# Antibody recognition of an alphaproteobacterial phosphohydrolase

The target is a phosphohydrolase from Alphaproteobacteria, possibly one domain of a larger protein. The binder is an antibody Fv, with its heavy and light chains each numbered sequentially.

Target sequence: MAVTAEKYKTAYDLIAEGASIKKKATFRSFDESTAEDWAAIITYNDEGTQTQVLDLCLEHLEKLKHPQPASPVDRYEHSLQTATRAWRDGRDDDDEIIVAALLHDIGDFFAPHNHGDFCASVLKPYVRPEVYWIVKHHELFQGYHFFHHYGVDRNVREKHRGHEFFESCRQFCDDYDQTAFDPNYNTMPLEAFMPALHRVLDKPKNDPFSAS

Starting design: VH: DVQLQESGPSLVKPSQTLSLTCSVTGDSTKYDAWSWIRKFPGNRLEYMGYVLYAGITYYNPSLKSRISITRDTSKNQYYLDLNSVTTEDTATYYCANGRRGYWGQGTLVTVSA VL: DIVLTQSPATLSVTPGNSVSLSCRASQSVFDSLHWYQQKSHESPRLLIKFASQSVSGIPSRFSGSGSGTDFTLSINSVETEDFGMYFCQQRIFRPRTFGGGTKLEIK

The predicted pose of the binder on its target:
């Protein structure tokens, strides 16, 4: 018999060994909590939250249909058009770029002053660092095309020149995002993108609370 | 000009692993998706899978337990490993870049005892 | 898996005449359909992308049309260099699939 040091059993250890996980957590502060409490929480709460992320993203995308009185297209059409333009440029091999194109504006109603940060944070567990960076900075990068009409320096994005993802973000904004305002474009319907949305958003890449 | 060239054995015995190399010139394998596609006798084409930036892969579910596609950007090459082959894996194997429409010449691999 | 049915299997044509090749999908692939040509002893060549988009370096006599489930590749005034196999490919659903091909041969 090997002698081993005493080992703390985690909530995951309890679940893995088939322990009876019978009830609700009973702590009144996190400091009072036990591995058995967190086994209950993991078993009964977390799975449902992760399976809802795609549905919530689609809900927010739907909210972008609100009319934009002066804009050539609403944000919903703009989002689908951005994705369609990326798709037709041969990015259809890259689910994460397509999903970013669809969802890059979903924070517009909730976080109108920093929707890039909102969207990037939503996507961060599901996409590679390049795609996270693109979405986070897309507002700054597309400003090259219109900031000067506001009297703002259009070249603000140049402070990022040399960054490994600069060209990826430039291409995304220049070729797909800022061009997506044509009301007569033959834009693909949302249904065309649903397989890619599922492949990206059904499960996070780096959930520290999930077994690989 | 972009060129893709397949290399590897033309004859493989059943149960062995088929390993192929695609050498790319004129473009970088660091970007885009780089694919393997095979053509069976009788002209049936099958999309096998690809490797994408950051090592992201896609594999056809019919092959998922047997296939591996990897890349070495320092050599500008990508690779196919297909495990546990049978005579039904006899085909011409192509490497391809779908976004740009470039295909290699193809290499015939025969699986026989 | 999405099945792409190409017809006819073989099409015999006299050079100078025009032809149409059909590709039918088992469910809508929207416009995510490519056409390839493969001549004897050559690799496939992309002719038309996304149902109807031209590809640089491809003669204008090649054109594509259709969306959803029914697609057509048209070749106006077939030339002797056009004989060979033609394949369609859908790219919207995984696995990505090819049609069985149409052989274009001299009459």

The site centres on a target loop running from G90 to D94, which together with its helical neighbours presents five aspartates: D89, D92, D93, D94 and D95. Nearby lie W87 and R88, a patch around P189 and A192, and the charged residues R128, E130 and R199. All structures and effects described here come from computation, and none has been measured by experiment.

## Round 1: light R91Y

Here light R91Y is examined, replacing a CDR-L3 arginine that forms salt bridges with target D92 and D93. Binding is predicted to be greatly diminished.

The variant yields no reliable model of the complex, so its contacts are unknown. A neutral tyrosine cannot balance two adjacent carboxylates, and that loss is the likely cause. The starting design remains the running best.

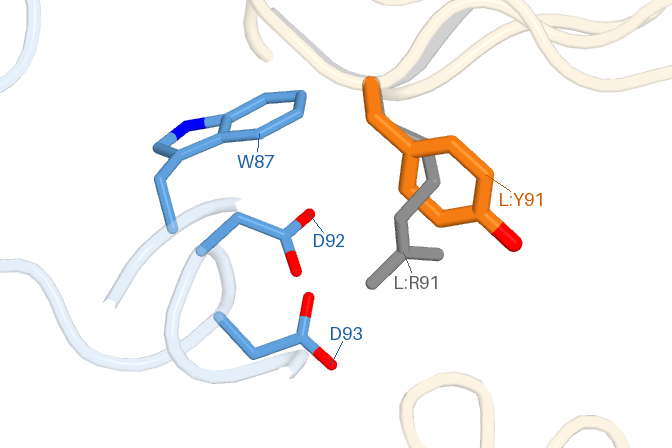
Light R91Y is shown with target W87, D92 and D93; in the close-ups, the old side chain is gray, the new one orange and the target's residues blue. Dashes in these pictures mark polar contacts in a single prediction; a bond that most other predictions lack is treated as absent in the text.

## Round 2: light S32D

Light S32, in CDR-L1, forms a hydrogen bond with target W87. In the model, S32D renders the binder neither more nor less potent.

The aspartate keeps the hydrogen bond and adds packing on W87, but it brings a negative charge close to target D92, and light R96 stops packing on target D93. Gains and losses may cancel. Serine stays.

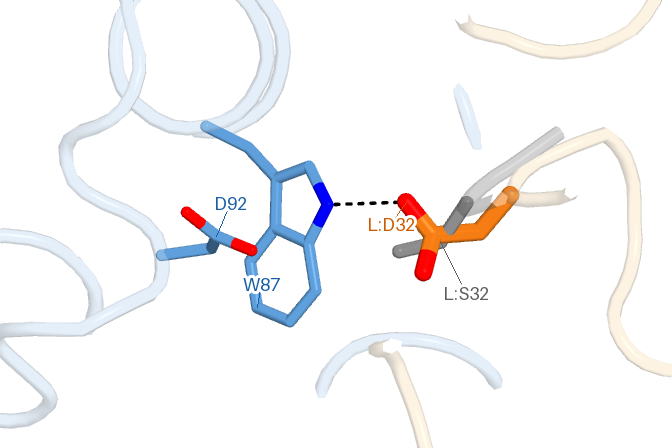
Light S32D is shown with target W87 and D92.

## Round 3: heavy Y31S

Heavy Y31, in CDR-H1, has no persistent contact with the target. Y31S seems to enhance predicted affinity.

The serine makes no persistent contact at this stage either, so the contacts do not account for the gain. Removing a bulky ring may let the loop settle more comfortably against the target. Y31S enters the running best.

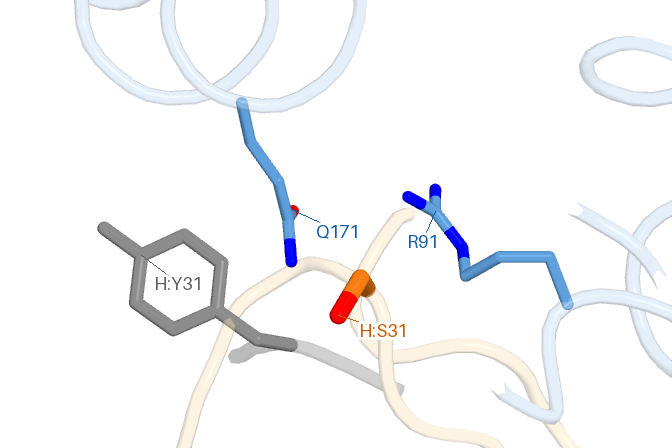
Heavy Y31S is shown with target R91 and Q171, with the old binder superimposed on the new pose.

## Round 4: heavy L52D

Here heavy L52D is examined, at a CDR-H2 position where leucine packs against target D94. Computed binding is diminished.

The aspartate finds no lasting partner, although neighbouring heavy Y53 gains a hydrogen bond to D94. The shorter side chain probably costs useful packing, and its charge is poorly suited to an acidic loop. Leucine is retained.

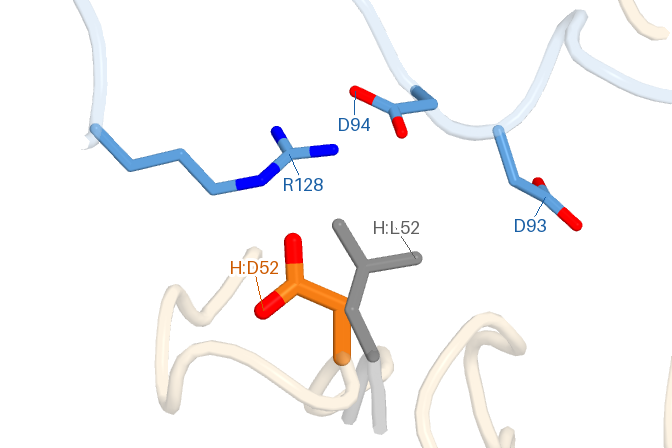
Heavy L52D is shown with target D93, D94 and R128.

## Round 5: heavy L52P

Proline now replaces the same leucine that rests on target D94. Heavy L52P renders the binder less potent in the prediction.

Proline also fails to hold a contact. Since a neutral and an acidic replacement both fall short, the loss of leucine's reach and packing is a simpler explanation than charge alone. The running best is unchanged.

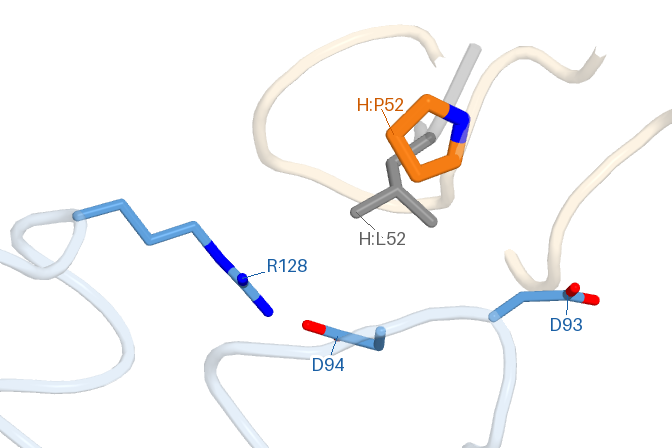
Heavy L52P is shown with target D93, D94 and R128.

## Round 6: heavy A54P

Heavy A54, also in CDR-H2, only grazes target R128 and E130. A54P seems to leave modelled affinity intact.

The proline packs on R128 with no evident benefit. This peripheral position apparently tolerates a rigid ring better than position 52 does. The substitution is not adopted.

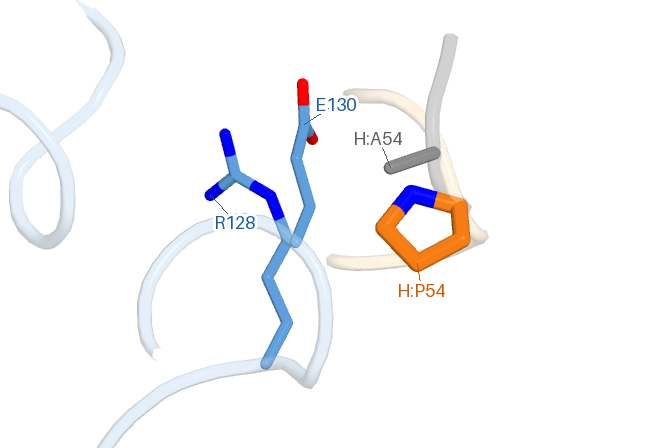
Heavy A54P is shown with target R128 and E130.

## Round 7: heavy K30F

Here heavy K30F is examined, replacing a CDR-H1 lysine that has no regular partner on the target. Binding is predicted to be enhanced.

The phenylalanine packs against target E167, S168 and Q171, and heavy L52 gains packing on target D93. Polar residues on a helix still offer carbon surface, and a flat ring can cover it with less loss of freedom than a flexible lysine. This extension of the interface probably explains the gain. K30F joins Y31S in the running best.

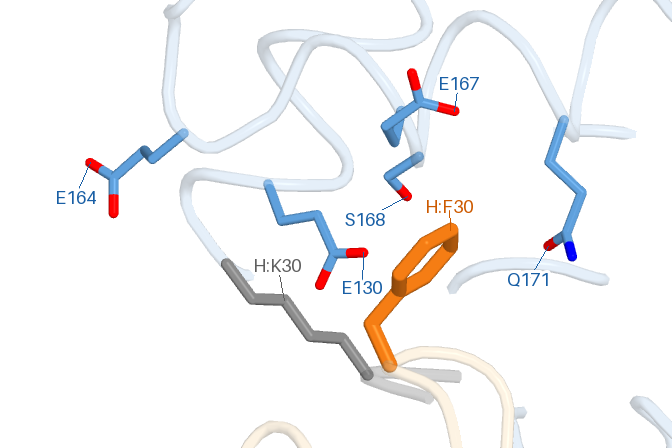
Heavy K30F is shown with target E130, E164, E167, S168 and Q171.

## Round 8: light S32Y

The serine at light 32, hydrogen-bonded to target W87, is now exchanged for tyrosine. By computation, S32Y renders the binder far less potent.

The ring packs on target W87 and M188, but the hydrogen bond disappears and light F30 loses contact with target E191. Aspartate, which is compact and keeps the bond, is tolerated here, so the position appears to need a small polar group. Tyrosine probably crowds it, and serine stays.

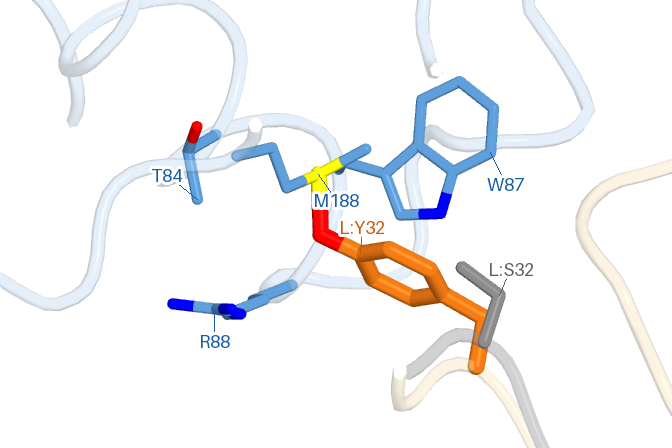
Light S32Y is shown with target T84, W87, R88 and M188.

## Round 9: heavy A54S

In the running best, heavy A54 now packs on target R128. A54S seems to leave computed affinity intact.

Serine packs on the same arginine, and its hydroxyl finds no hydrogen bond to the target. With alanine, proline and serine performing alike, the position appears indifferent among small residues. Alanine is kept.

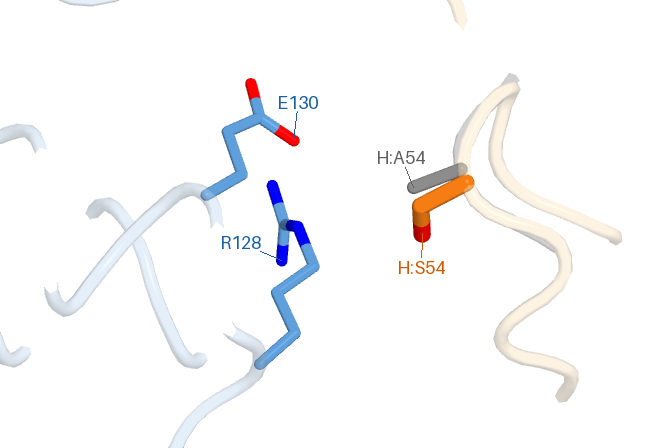
Heavy A54S is shown with target R128 and E130.

## Round 10: light F50L

Here light F50L is examined, in CDR-L2, where phenylalanine packs on target W87 and R88. Modelled binding is diminished.

Leucine still touches R88 but no longer packs on W87. The broad aromatic ring seems to span both side chains in a way that a smaller aliphatic group cannot. Phenylalanine is retained.

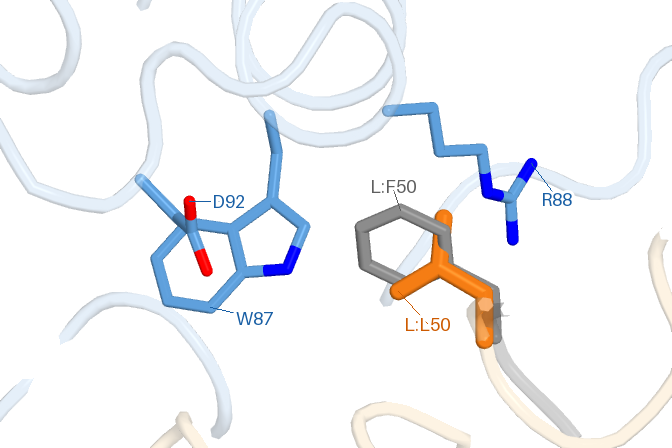
Light F50L is shown with target W87, R88 and D92.

## Round 11: light D31G

Light D31, in CDR-L1, forms a salt bridge with target R88. D31G is predicted to render the binder less potent.

Glycine makes no sustained contact, and light S32 loses its hydrogen bond to target W87, although light R96 regains packing on target D93. The aspartate probably both pairs with the arginine and steadies its own loop, which glycine would loosen. The substitution is set aside.

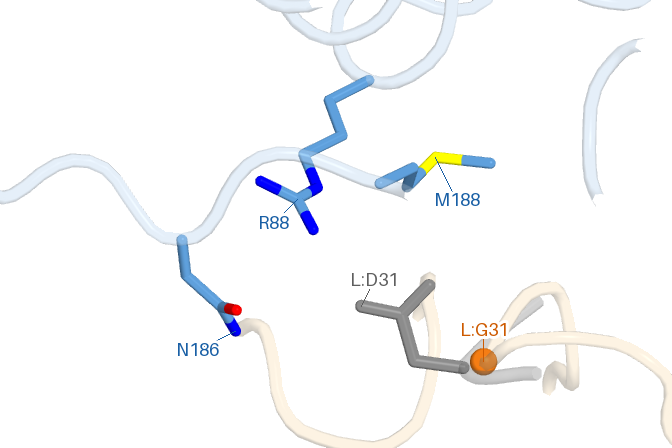
Light D31G is shown with target R88, N186 and M188.

## Round 12: light F30L

Light F30 lies across target P189, E191 and A192. F30L seems to leave predicted affinity intact.

Leucine keeps only the contact with P189. Light I92 also loses its packing on target A192, and light F93 its packing on target P195. That so much can go without a clear cost suggests that these contacts contribute little. The running best keeps phenylalanine.

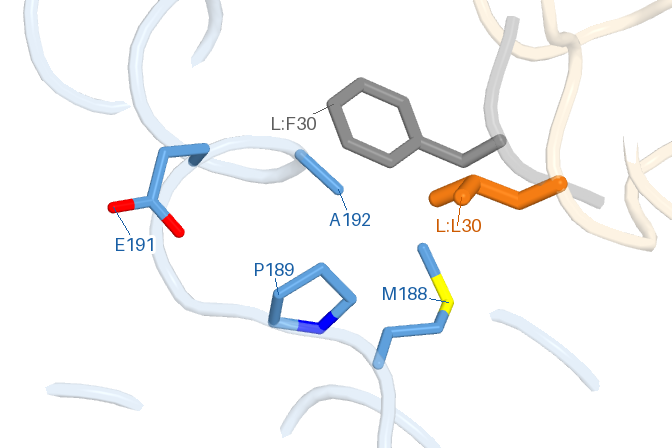
Light F30L is shown with target M188, P189, E191 and A192.

## Round 13: light F30I

Here light F30I is examined, replacing the same ring over target P189, E191 and A192. Binding is expected to be diminished.

Isoleucine packs on P189 and A192, while light F93 again loses target P195. It keeps more contacts than leucine yet fares worse, so the contacts do not explain the result. Its branch next to the backbone may suit the loop less well. Phenylalanine stays.

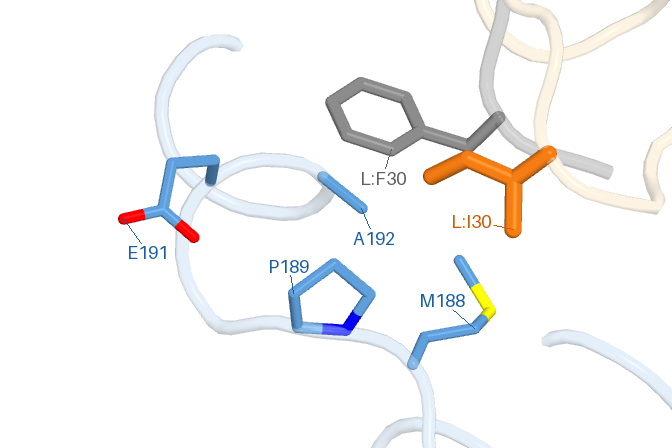
Light F30I is shown with target M188, P189, E191 and A192.

## Round 14: light I92M

Light I92, in CDR-L3, packs on target W87 and A192. In the model, I92M renders the binder more potent.

Methionine touches the same two residues, while heavy I56 loses packing on target R128 and light F93 on target P195. No new partner accounts for the gain, but a flexible, unbranched side chain may fit more closely against the tryptophan, whose ring interacts favourably with sulfur. I92M is carried into the running best.

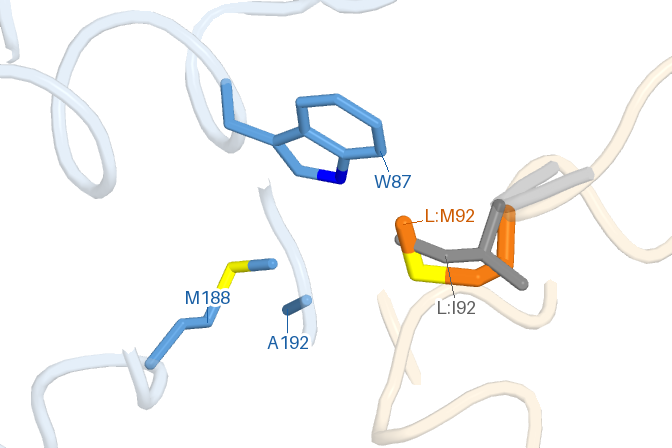
Light I92M is shown with target W87, M188 and A192.

## Round 15: light R94Y

Light R94 forms a salt bridge with target D95 and a hydrogen bond to the backbone of target D93, while packing against the like-charged target R199. R94Y seems to leave modelled affinity intact.

Tyrosine only brushes target D92, D93 and R199, and the contacts of heavy I56 and light F93 lost in the previous round return. Those contacts, with relief from repulsion by R199, may offset the lost polar bonds. Arginine is kept.

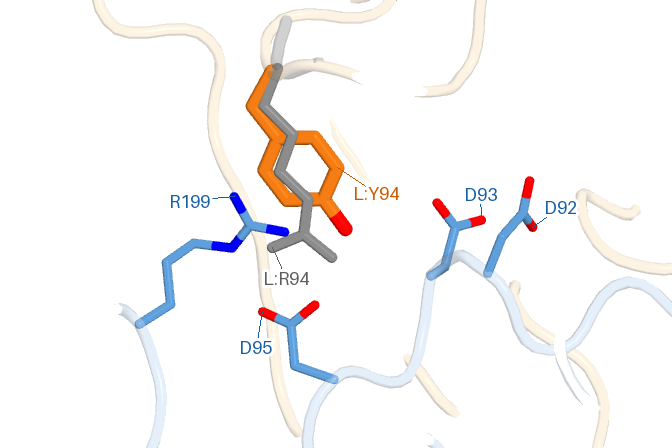
Light R94Y is shown with target D92, D93, D95 and R199.

## Round 16: light R91Y

Here light R91Y is examined again, on a running best in which the arginine packs on target D92 and forms salt bridges with D92 and D93. Binding is predicted to be diminished.

This time the tyrosine can be placed, packing on target W87 and D92. Both salt bridges are gone, light F50 loses W87, and light R96 loses its hydrogen bond to the backbone of D92, although light F93 regains target P195. The penalty is milder than in round 1, but again suggests that packing cannot replace charge pairing here. Arginine remains.

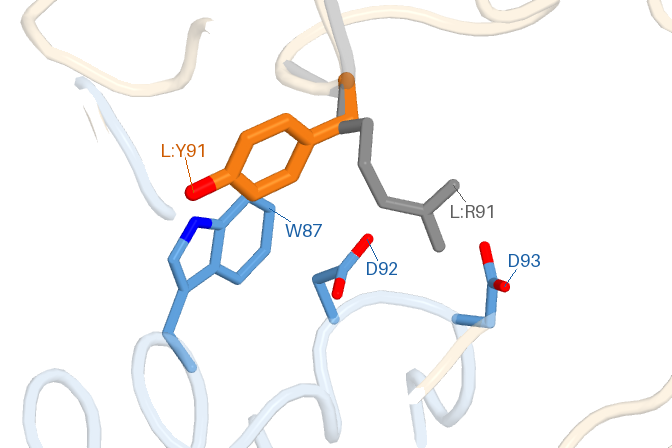
Light R91Y is shown with target W87, D92 and D93.

## The resulting design

The best design overall carries heavy K30F, heavy Y31S and light I92M. It is predicted to bind far better than the starting design, and its interface is modelled with confidence. In this complex heavy S31 forms hydrogen bonds with target R91 and Q171, neither of which is evident when the serine is first introduced.

Final design: VH: DVQLQESGPSLVKPSQTLSLTCSVTGDSTFSDAWSWIRKFPGNRLEYMGYVLYAGITYYNPSLKSRISITRDTSKNQYYLDLNSVTTEDTATYYCANGRRGYWGQGTLVTVSA VL: DIVLTQSPATLSVTPGNSVSLSCRASQSVFDSLHWYQQKSHESPRLLIKFASQSVSGIPSRFSGSGSGTDFTLSINSVETEDFGMYFCQQRMFRPRTFGGGTKLEIK

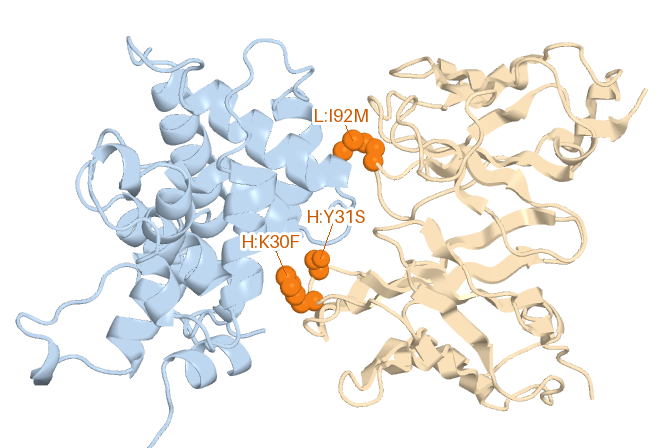
The whole final complex is shown with the target in pale blue, the binder in pale orange and the side chains that differ from the start as orange spheres.

## What the target asks of a binder

The predictions favour positive charge facing the acidic loop, above all light R91 against target D92 and D93. Light R96 and heavy R99 also pair with target D93 and D89, respectively, though neither is varied here. Light R94, whose salt bridge lies beside target R199, appears replaceable.

Around target W87 and R88, the models favour an aromatic ring at light 50, methionine at light 92, aspartate at light 31 and a small hydrogen-bonding residue at light 32. On the heavy chain, they favour phenylalanine at 30 against the helix bearing target E167 to Q171, serine at 31, and leucine at 52 over target D93 and D94. Heavy 54 accepts several small residues, and light 30 accepts phenylalanine or leucine.

The largest predicted losses come from tyrosine at light 91 or light 32, where a ring displaces salt bridges or a hydrogen bond. The predictions also argue against aspartate or proline at heavy 52, glycine at light 31, leucine at light 50 and isoleucine at light 30.